Client: My target is ribosomal RNA large subunit methyltransferase H from unclassified Euryarchaeota, possibly just one domain, and my starting design is a 64-residue minibinder.

Target: MGRVVVHIDSKPKNRSISSIIDDYRERLLPRGITLNVHGSSSGIEGYESEISGLSGNLVILDQRGTSMSSREMAAWMDSIQLSSETTHLAVGPHQGFSENVKQNADKTISLSRLTLTHEMSAALLMEQLYRATEINRGTAYHKD

Starting design: SEFREEVREILSRFHPGPPKILAELLWENFKENYSEEDEEAKAELLEILRIMLEADQIDWRRRN

Predicted starting complex, target first:
Amino acid sequence: MGRVVVHIDSKPKNRSISSIIDDYRERLLPRGITLNVHGSSSGIEGYESEISGLSGNLVILDQRGTSMSSREMAAWMDSIQLSSETTHLAVGPHQGFSENVKQNADKTISLSRLTLTHEMSAALLMEQLYRATEINRGTAYHKD
Amino acid sequence: SEFREEVREILSRFHPGPPKILAELLWENFKENYSEEDEEAKAELLEILRIMLEADQIDWRRRN
């Protein structure tokens, strides 16, 4: 019964991105994937402190992290949701994660080699998690 | 260009809604940050857009 929690440092400023994230947030909730929007007034250090204090597995997004195909991400999501621990997926703040956070994370993944704003990265992550859950639902259906 | 036409074709196939808006934002981000001479960036953009389109088509069928 592993829960998956997505973390972003603040509410998106772009209205379209905010709306996109809210739509996927609703679709993902019944699938065991939740979104935590932080509002730390302490800036990057406040967000990173909260992320570093989380219990369970910490996965961060960074452009130089491990890339996964859609099928690999679906398999990975299935695996972590079957585990006994909570897995946290944290989107970096505007300037990216510090080296300390990168060194201490359990896994670092990449969604794309393209340069994206942190808000776009958050929206893309939510979309790809949704796709991963859709693949897993279809995979279970077609395994007969 | 052939690249721009391919991007427009992919974008036109999205149903109205959040996936289409995000795809359009990705295209605008590409135009701001990359040259059409950057073959690797173009391939990466097209791959992401095609993956998103596939998911959009599946979601639409489930709603209708």

How does it sit?

Consultant: Structures and binding effects here are all predictions from modelled interfaces, not measurements. The binder's second helix lays nonpolar side chains against target Ile17, Ile20, Met120 and Ala123. Binder Asn29, Tyr34, Glu44 and Leu45 meet the target loop spanning Ser112 to Thr115, while the far end of the third helix reaches target Arg27, Tyr130, Arg131 and Glu134.

Client: The first step combines p.Leu22Gln and p.Ala55Asn. Binder Leu22 rests on target Ala123, and Ala55 on target Arg131. Is the effect on affinity enhancing, neutral or detrimental?

Consultant: Strongly detrimental, as predicted. No reliable bound arrangement emerges. Polar amides may be costly to bury where nonpolar side chains sit, but neither substitution can be blamed individually.

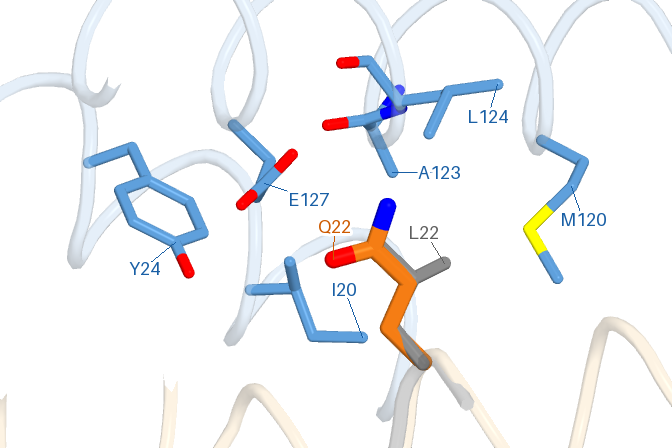
The p.Leu22Gln site with target Ile20, Tyr24, Met120, Ala123, Leu124 and Glu127; close-ups show the old side chain gray, the new one orange and target residues blue. These views use one predicted model apiece and draw its polar contacts as dashes; the text follows the consensus of the predictions, so the two can differ.

Client: Next come p.Leu26Arg and p.Glu40Lys. Leu26 touches target Met120, while Glu40 has no lasting contact. Would this bind more tightly or more loosely than the working design?

Consultant: Far more loosely, the prediction says. The complex cannot be placed with confidence. Arginine may put a charge into a greasy patch, though the charge reversal at 40 could also contribute.

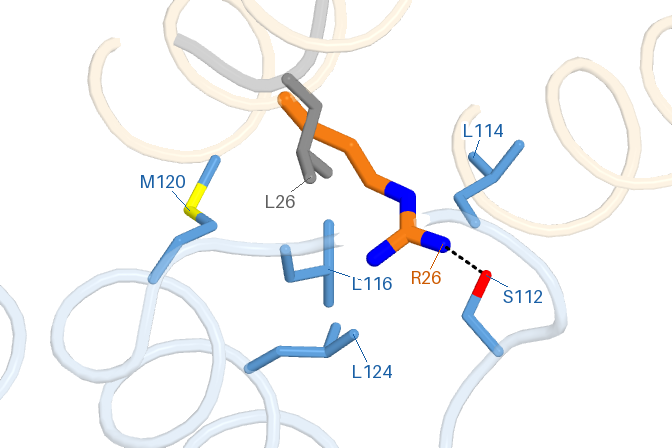
The p.Leu26Arg site with target Ser112, Leu114, Leu116, Met120 and Leu124.

Client: Leu45, in the third helix, lies against target Leu114. True or false: p.Leu45Pro changes binding very little.

Consultant: False; predicted binding deteriorates sharply, with no dependable pose. Proline lacks the backbone hydrogen a helix needs, so it probably distorts the helix besides removing leucine's packing. The starting sequence remains the working design.

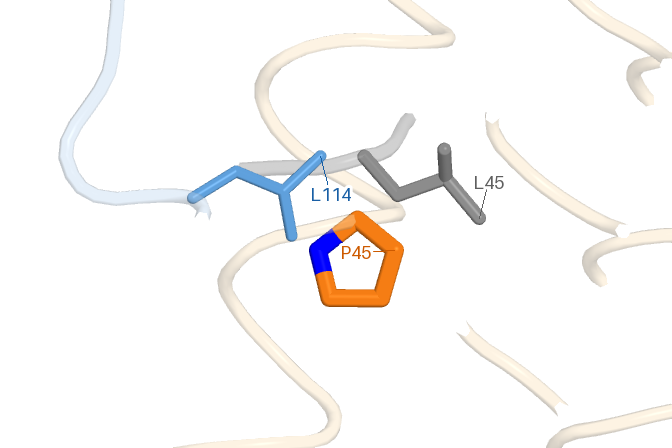
The p.Leu45Pro site with target Leu114.

Client: Tell me whether p.Glu47Arg with p.Asp59Glu affects binding. Glu47 has no stable partner; Asp59 forms a salt bridge with target Arg27 and a hydrogen bond with Tyr130.

Consultant: It seems to: predicted binding improves, and both enter the working design. Arg47 hydrogen-bonds to the backbone of target Leu111. Glu59 keeps the Arg27 bridge, though it loses Tyr130 and nears the like-charged target Asp23. Binder Met52 gains packing on target Leu124 and Glu127, so the longer side chains may help the third helix settle.

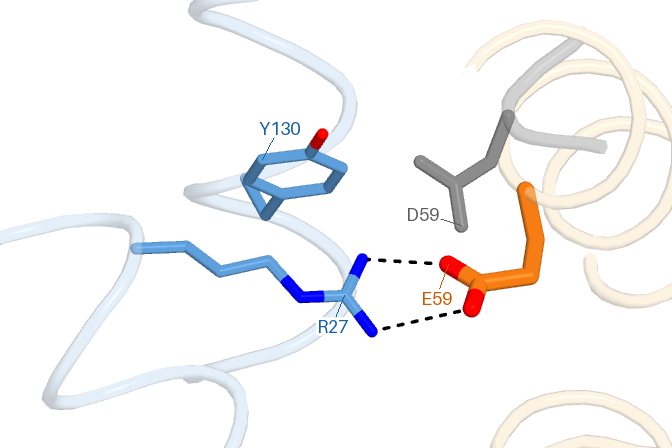
The p.Asp59Glu site with target Arg27 and Tyr130.

Client: Quick question: does p.Arg47His, replacing the arginine that reaches the target's Leu111 backbone, make it bind better?

Consultant: No, computed binding stays about the same, so Arg47 stays. His47 finds no regular partner, and binder Glu44 loses hydrogen bonds to the target loop. The Leu111 bond thus looks dispensable, hinting that Glu59 matters more in the previous gain.

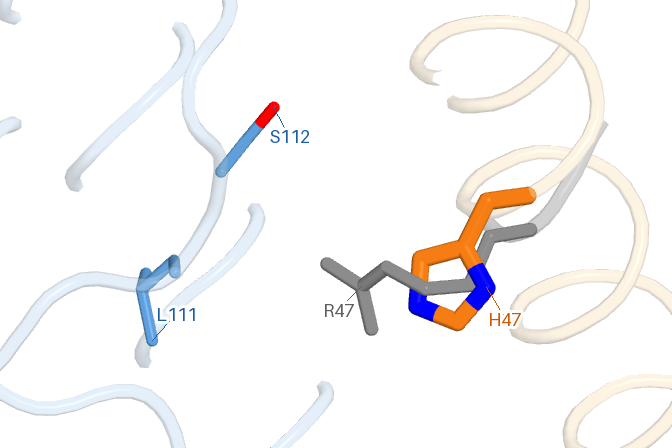
The p.Arg47His site with target Leu111 and Ser112.

Client: Assess whether p.Glu44Asp with p.Arg62Lys damages binding. Glu44 hydrogen-bonds to target Ser112 and the Arg113 backbone and leans on Leu114. Arg62 sits near the like-charged target Arg27.

Consultant: It does; predicted binding suffers badly. Yet Asp44 keeps both hydrogen bonds, and Lys62 pairs with target Glu134. The shorter aspartate trades Leu114 for Arg113, and binder Met52 and Ile58 lose their packing. Poorer nonpolar fit may outweigh the new salt bridge.

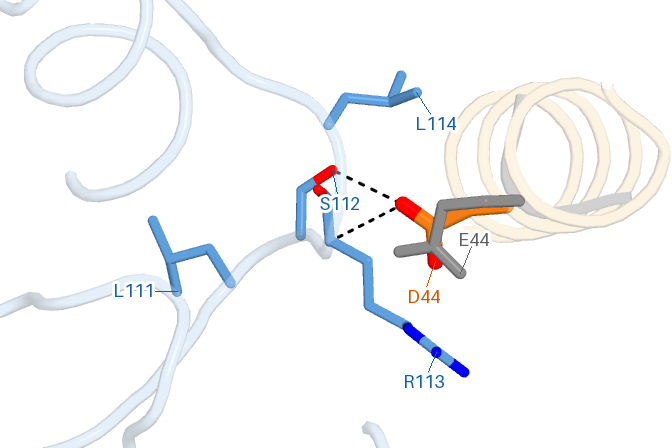
The p.Glu44Asp site with target Leu111, Ser112, Arg113 and Leu114.

Client: Glu54 forms a salt bridge with target Arg131, and Glu59 with Arg27, close to Asp23. How would you classify p.Glu54Ala plus p.Glu59Asp?

Consultant: Detrimental in the model. Ala54 only grazes target Tyr141, and Asp59 sits near the like-charged target Glu134. Losing both arginine pairings is a plausible cause, although their shares cannot be separated.

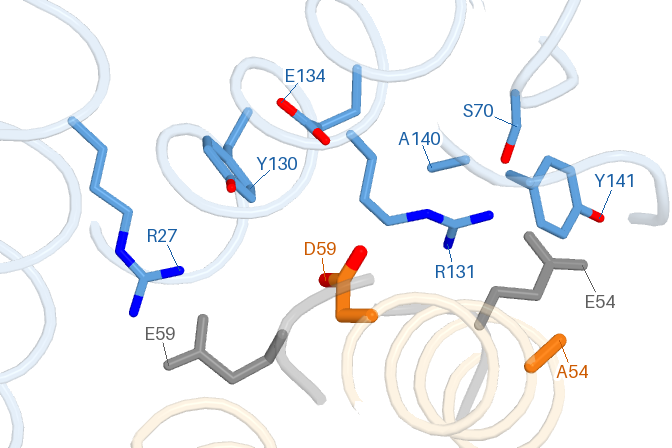
The p.Glu59Asp and p.Glu54Ala sites with target Arg27, Ser70, Tyr130, Arg131, Glu134, Ala140 and Tyr141.

Client: In the working design, Glu40 pairs with target Arg113 and Ile48 presses on Ser112. Would p.Glu40Ala with p.Ile48Val bind more tightly or more loosely?

Consultant: More loosely, by prediction. Ala40 loses the salt bridge, and the smaller Val48 merely brushes target Leu111, Ser112 and Leu124. Either loss could slacken the hold on this loop.

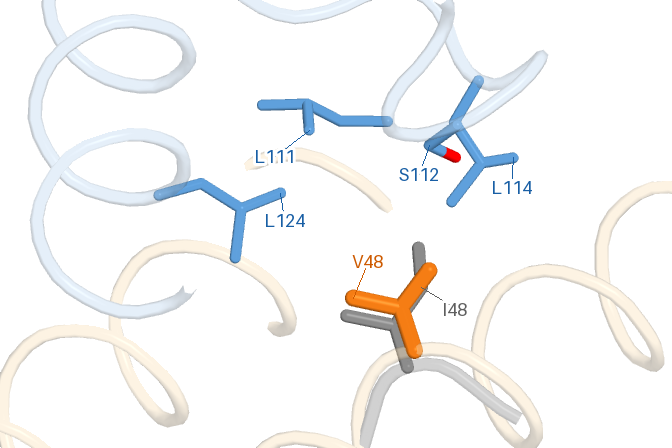
The p.Ile48Val site with target Leu111, Ser112, Leu114 and Leu124.

Client: Now p.Glu44Val with p.Arg61Lys. Glu44 engages target Ser112, Arg113 and Leu114; Arg61 skims Ala140 and Lys143. True or false: binding changes very little.

Consultant: False; modelled binding deteriorates greatly, and no trustworthy pose remains. Valine's side chain cannot hydrogen-bond and suits helices poorly, making it the likelier culprit, though this pair cannot prove that.

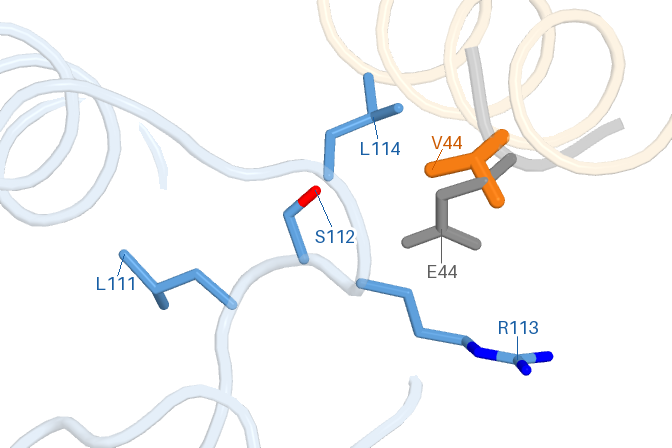
The p.Glu44Val site with target Leu111, Ser112, Arg113 and Leu114.

Client: Early in the second helix, Pro19 hardly reaches target Tyr24, and Ile21 rests on Ile20. Do p.Pro19Trp and p.Ile21Lys together affect binding?

Consultant: They seem to: predicted binding improves, and the working design takes both. The pose shifts, with Trp19 spreading over target Ile20, Tyr24 and Glu127, while Lys21 only brushes Ser16. Binder Leu22 moves onto target Ile17, and Phe30 onto Leu114. The broad indole ring plausibly covers surface that proline cannot, but it is not tested alone.

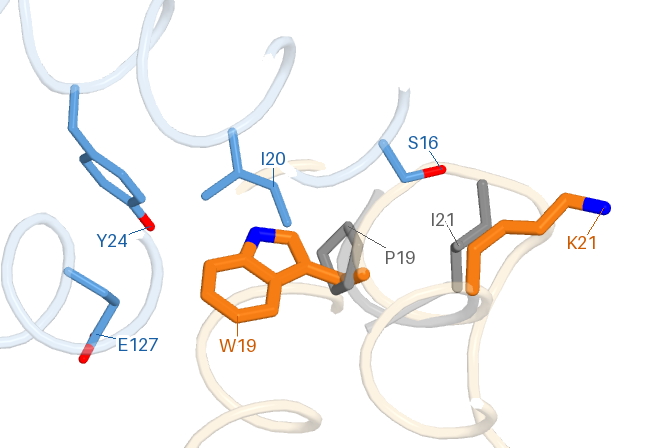
The p.Pro19Trp and p.Ile21Lys sites, with the old binder laid onto the new pose, beside target Ser16, Ile20, Tyr24 and Glu127.

Client: Phe30 now lies on target Leu114. Does p.Phe30Ile make it bind better?

Consultant: No, expected binding is about the same, and Phe30 stays. Ile30 scarcely reaches Leu114, but binder Leu45 takes up contact there and Leu26 meets target Met120. These neighbours may compensate for contacts lost here and at binder Asn29 and Tyr34.

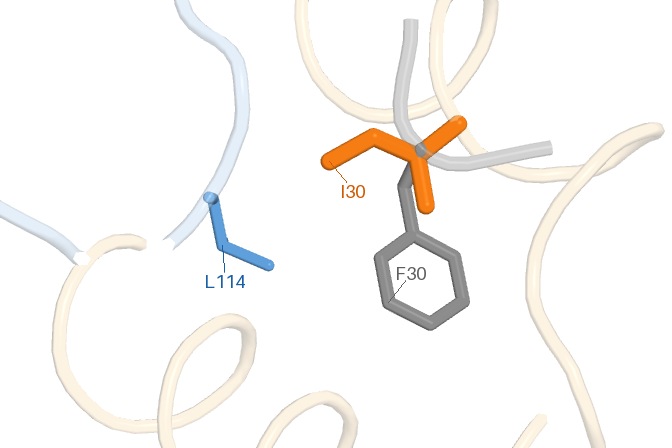
The p.Phe30Ile site with target Leu114.

Client: Assess whether p.Arg47Met with p.Ile51Trp damages binding. Arg47 bonds to the target's Leu111 backbone, and Ile51 lightly touches Glu127, Gln128 and Arg131.

Consultant: It doesn't; predicted binding is stable, and the working design is unchanged. Met47 loses the bond, while Trp51 lies against target Leu124 and Gln128 and hydrogen-bonds to Glu127. There appears to be room for a large ring, but the contacts don't explain why it brings no net gain.

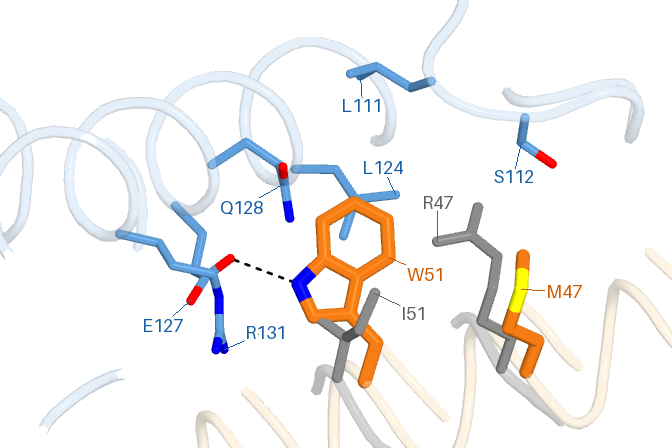
The p.Ile51Trp and p.Arg47Met sites with target Leu111, Ser112, Leu124, Glu127, Gln128 and Arg131.

Client: Glu44 currently hydrogen-bonds to target Ser112 and packs against it and Leu114. Classify p.Glu44Val on its own.

Consultant: Detrimental, according to the prediction. Val44 keeps Leu114 but loses Ser112, and binder Arg47 lets go of target Leu111. Taken with the aspartate variant, this suggests the position needs both glutamate's reach and its polar tip.

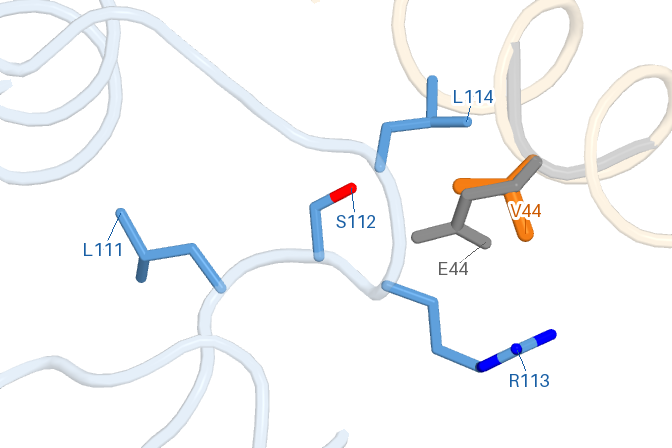
The p.Glu44Val site with target Leu111, Ser112, Arg113 and Leu114.

Client: Ile58, late in the third helix, rests on target Tyr141. Would p.Ile58Glu bind more tightly or more loosely?

Consultant: More tightly, in the prediction, so it joins the working design. Glu58 forms a salt bridge with target Arg27, hydrogen-bonds to Tyr130 and packs against both Tyr130 and Tyr141. Binder Glu59 gives up its Arg27 bridge, so position 58 seems the better place to satisfy that charge while preserving packing.

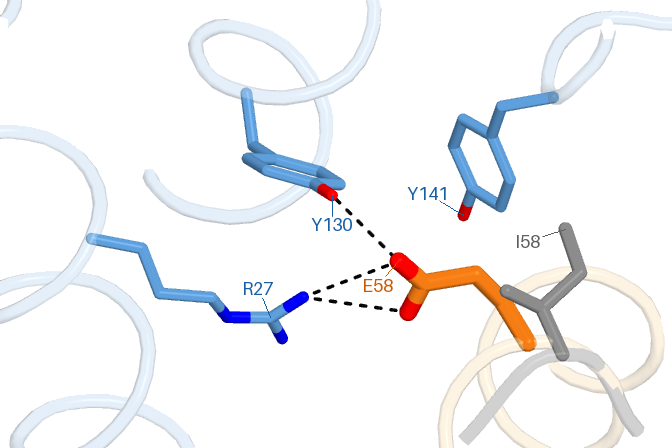
The p.Ile58Glu site with target Arg27, Tyr130 and Tyr141.

Client: Lys21 just skims target Ser16. True or false: p.Lys21Glu changes binding very little.

Consultant: True, as modelled, and Lys21 is retained. Glu21 touches and hydrogen-bonds to Ser16, but an exposed bond probably gains little over bonding to water. Tolerance of either charge also hints that Trp19 drives the earlier gain.

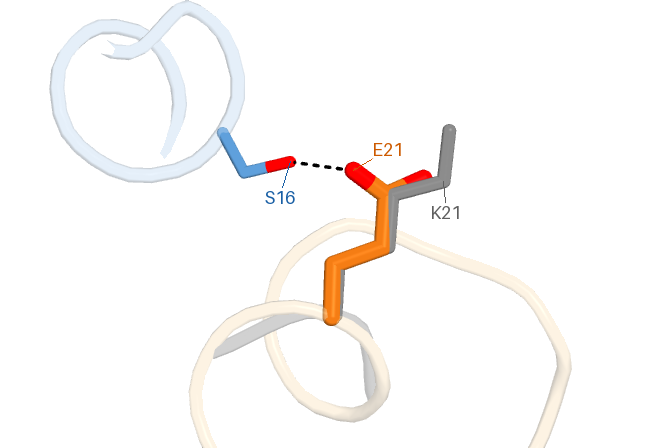
The p.Lys21Glu site with target Ser16.

Client: Tell me whether p.Leu26Phe with p.Tyr34Leu affects binding. Leu26 grazes target Leu116 and Met120. Tyr34, in a binder loop, lies on target Leu114 and Thr115 and hydrogen-bonds to the latter's side chain and backbone.

Consultant: It doesn't appear to in the prediction, so neither is kept. Phe26 fits against target Leu114, Leu116 and Met120, while Leu34 loses contact and binder Asn29 loses its Thr115 bond. Added packing may offset the lost hydrogen bonds.

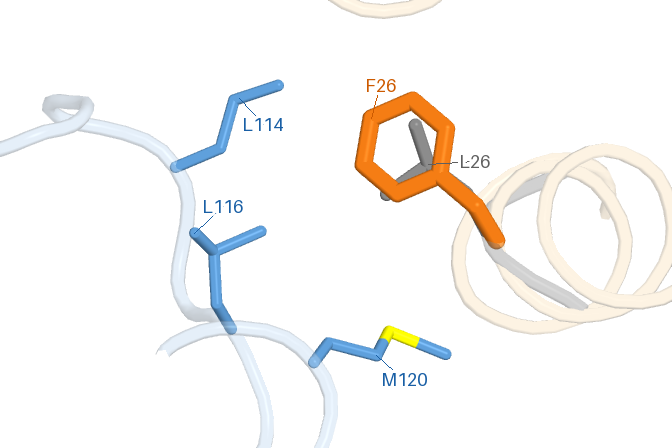
The p.Leu26Phe site with target Leu114, Leu116 and Met120.

Client: Which design is best overall?

Consultant: The one carrying p.Pro19Trp, p.Ile21Lys, p.Glu47Arg, p.Ile58Glu and p.Asp59Glu. It is predicted to bind far better than the start, with a confidently modelled interface.

Final design: SEFREEVREILSRFHPGPWKKLAELLWENFKENYSEEDEEAKAELLRILRIMLEADQEEWRRRN

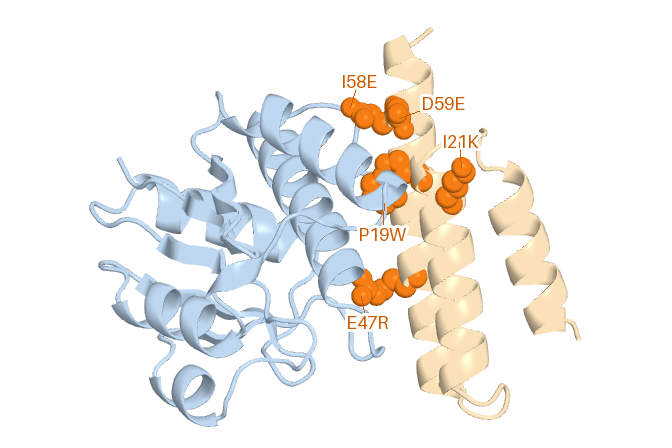
The whole final complex, with the target pale blue, the binder pale orange and side chains that differ from the start as orange spheres.

Client: What does this target want from a binder?

Consultant: The predictions favor nonpolar side chains along the second helix: Pro18, Trp19, Leu22 and Leu25 cover target Ile17, Ile20, Tyr24 and Met120. At the target's Ser112 to Thr115 loop, they favor packing combined with hydrogen bonds, supplied by binder Asn29, Phe30, Tyr34 and especially Glu44. Farther along, they favor glutamates at 54 and 58, facing target Arg131 and Arg27. Binder positions 21, 30, 47 and 51 appear more forgiving.

They disfavor proline at 45 and valine at 44. On evidence from paired substitutions only, they also disfavor aspartate at 44, polar or charged residues at 22, 26 and 55, a smaller residue at 48, and removing acids that pair with target arginines. An extra contact does not by itself ensure tighter predicted binding.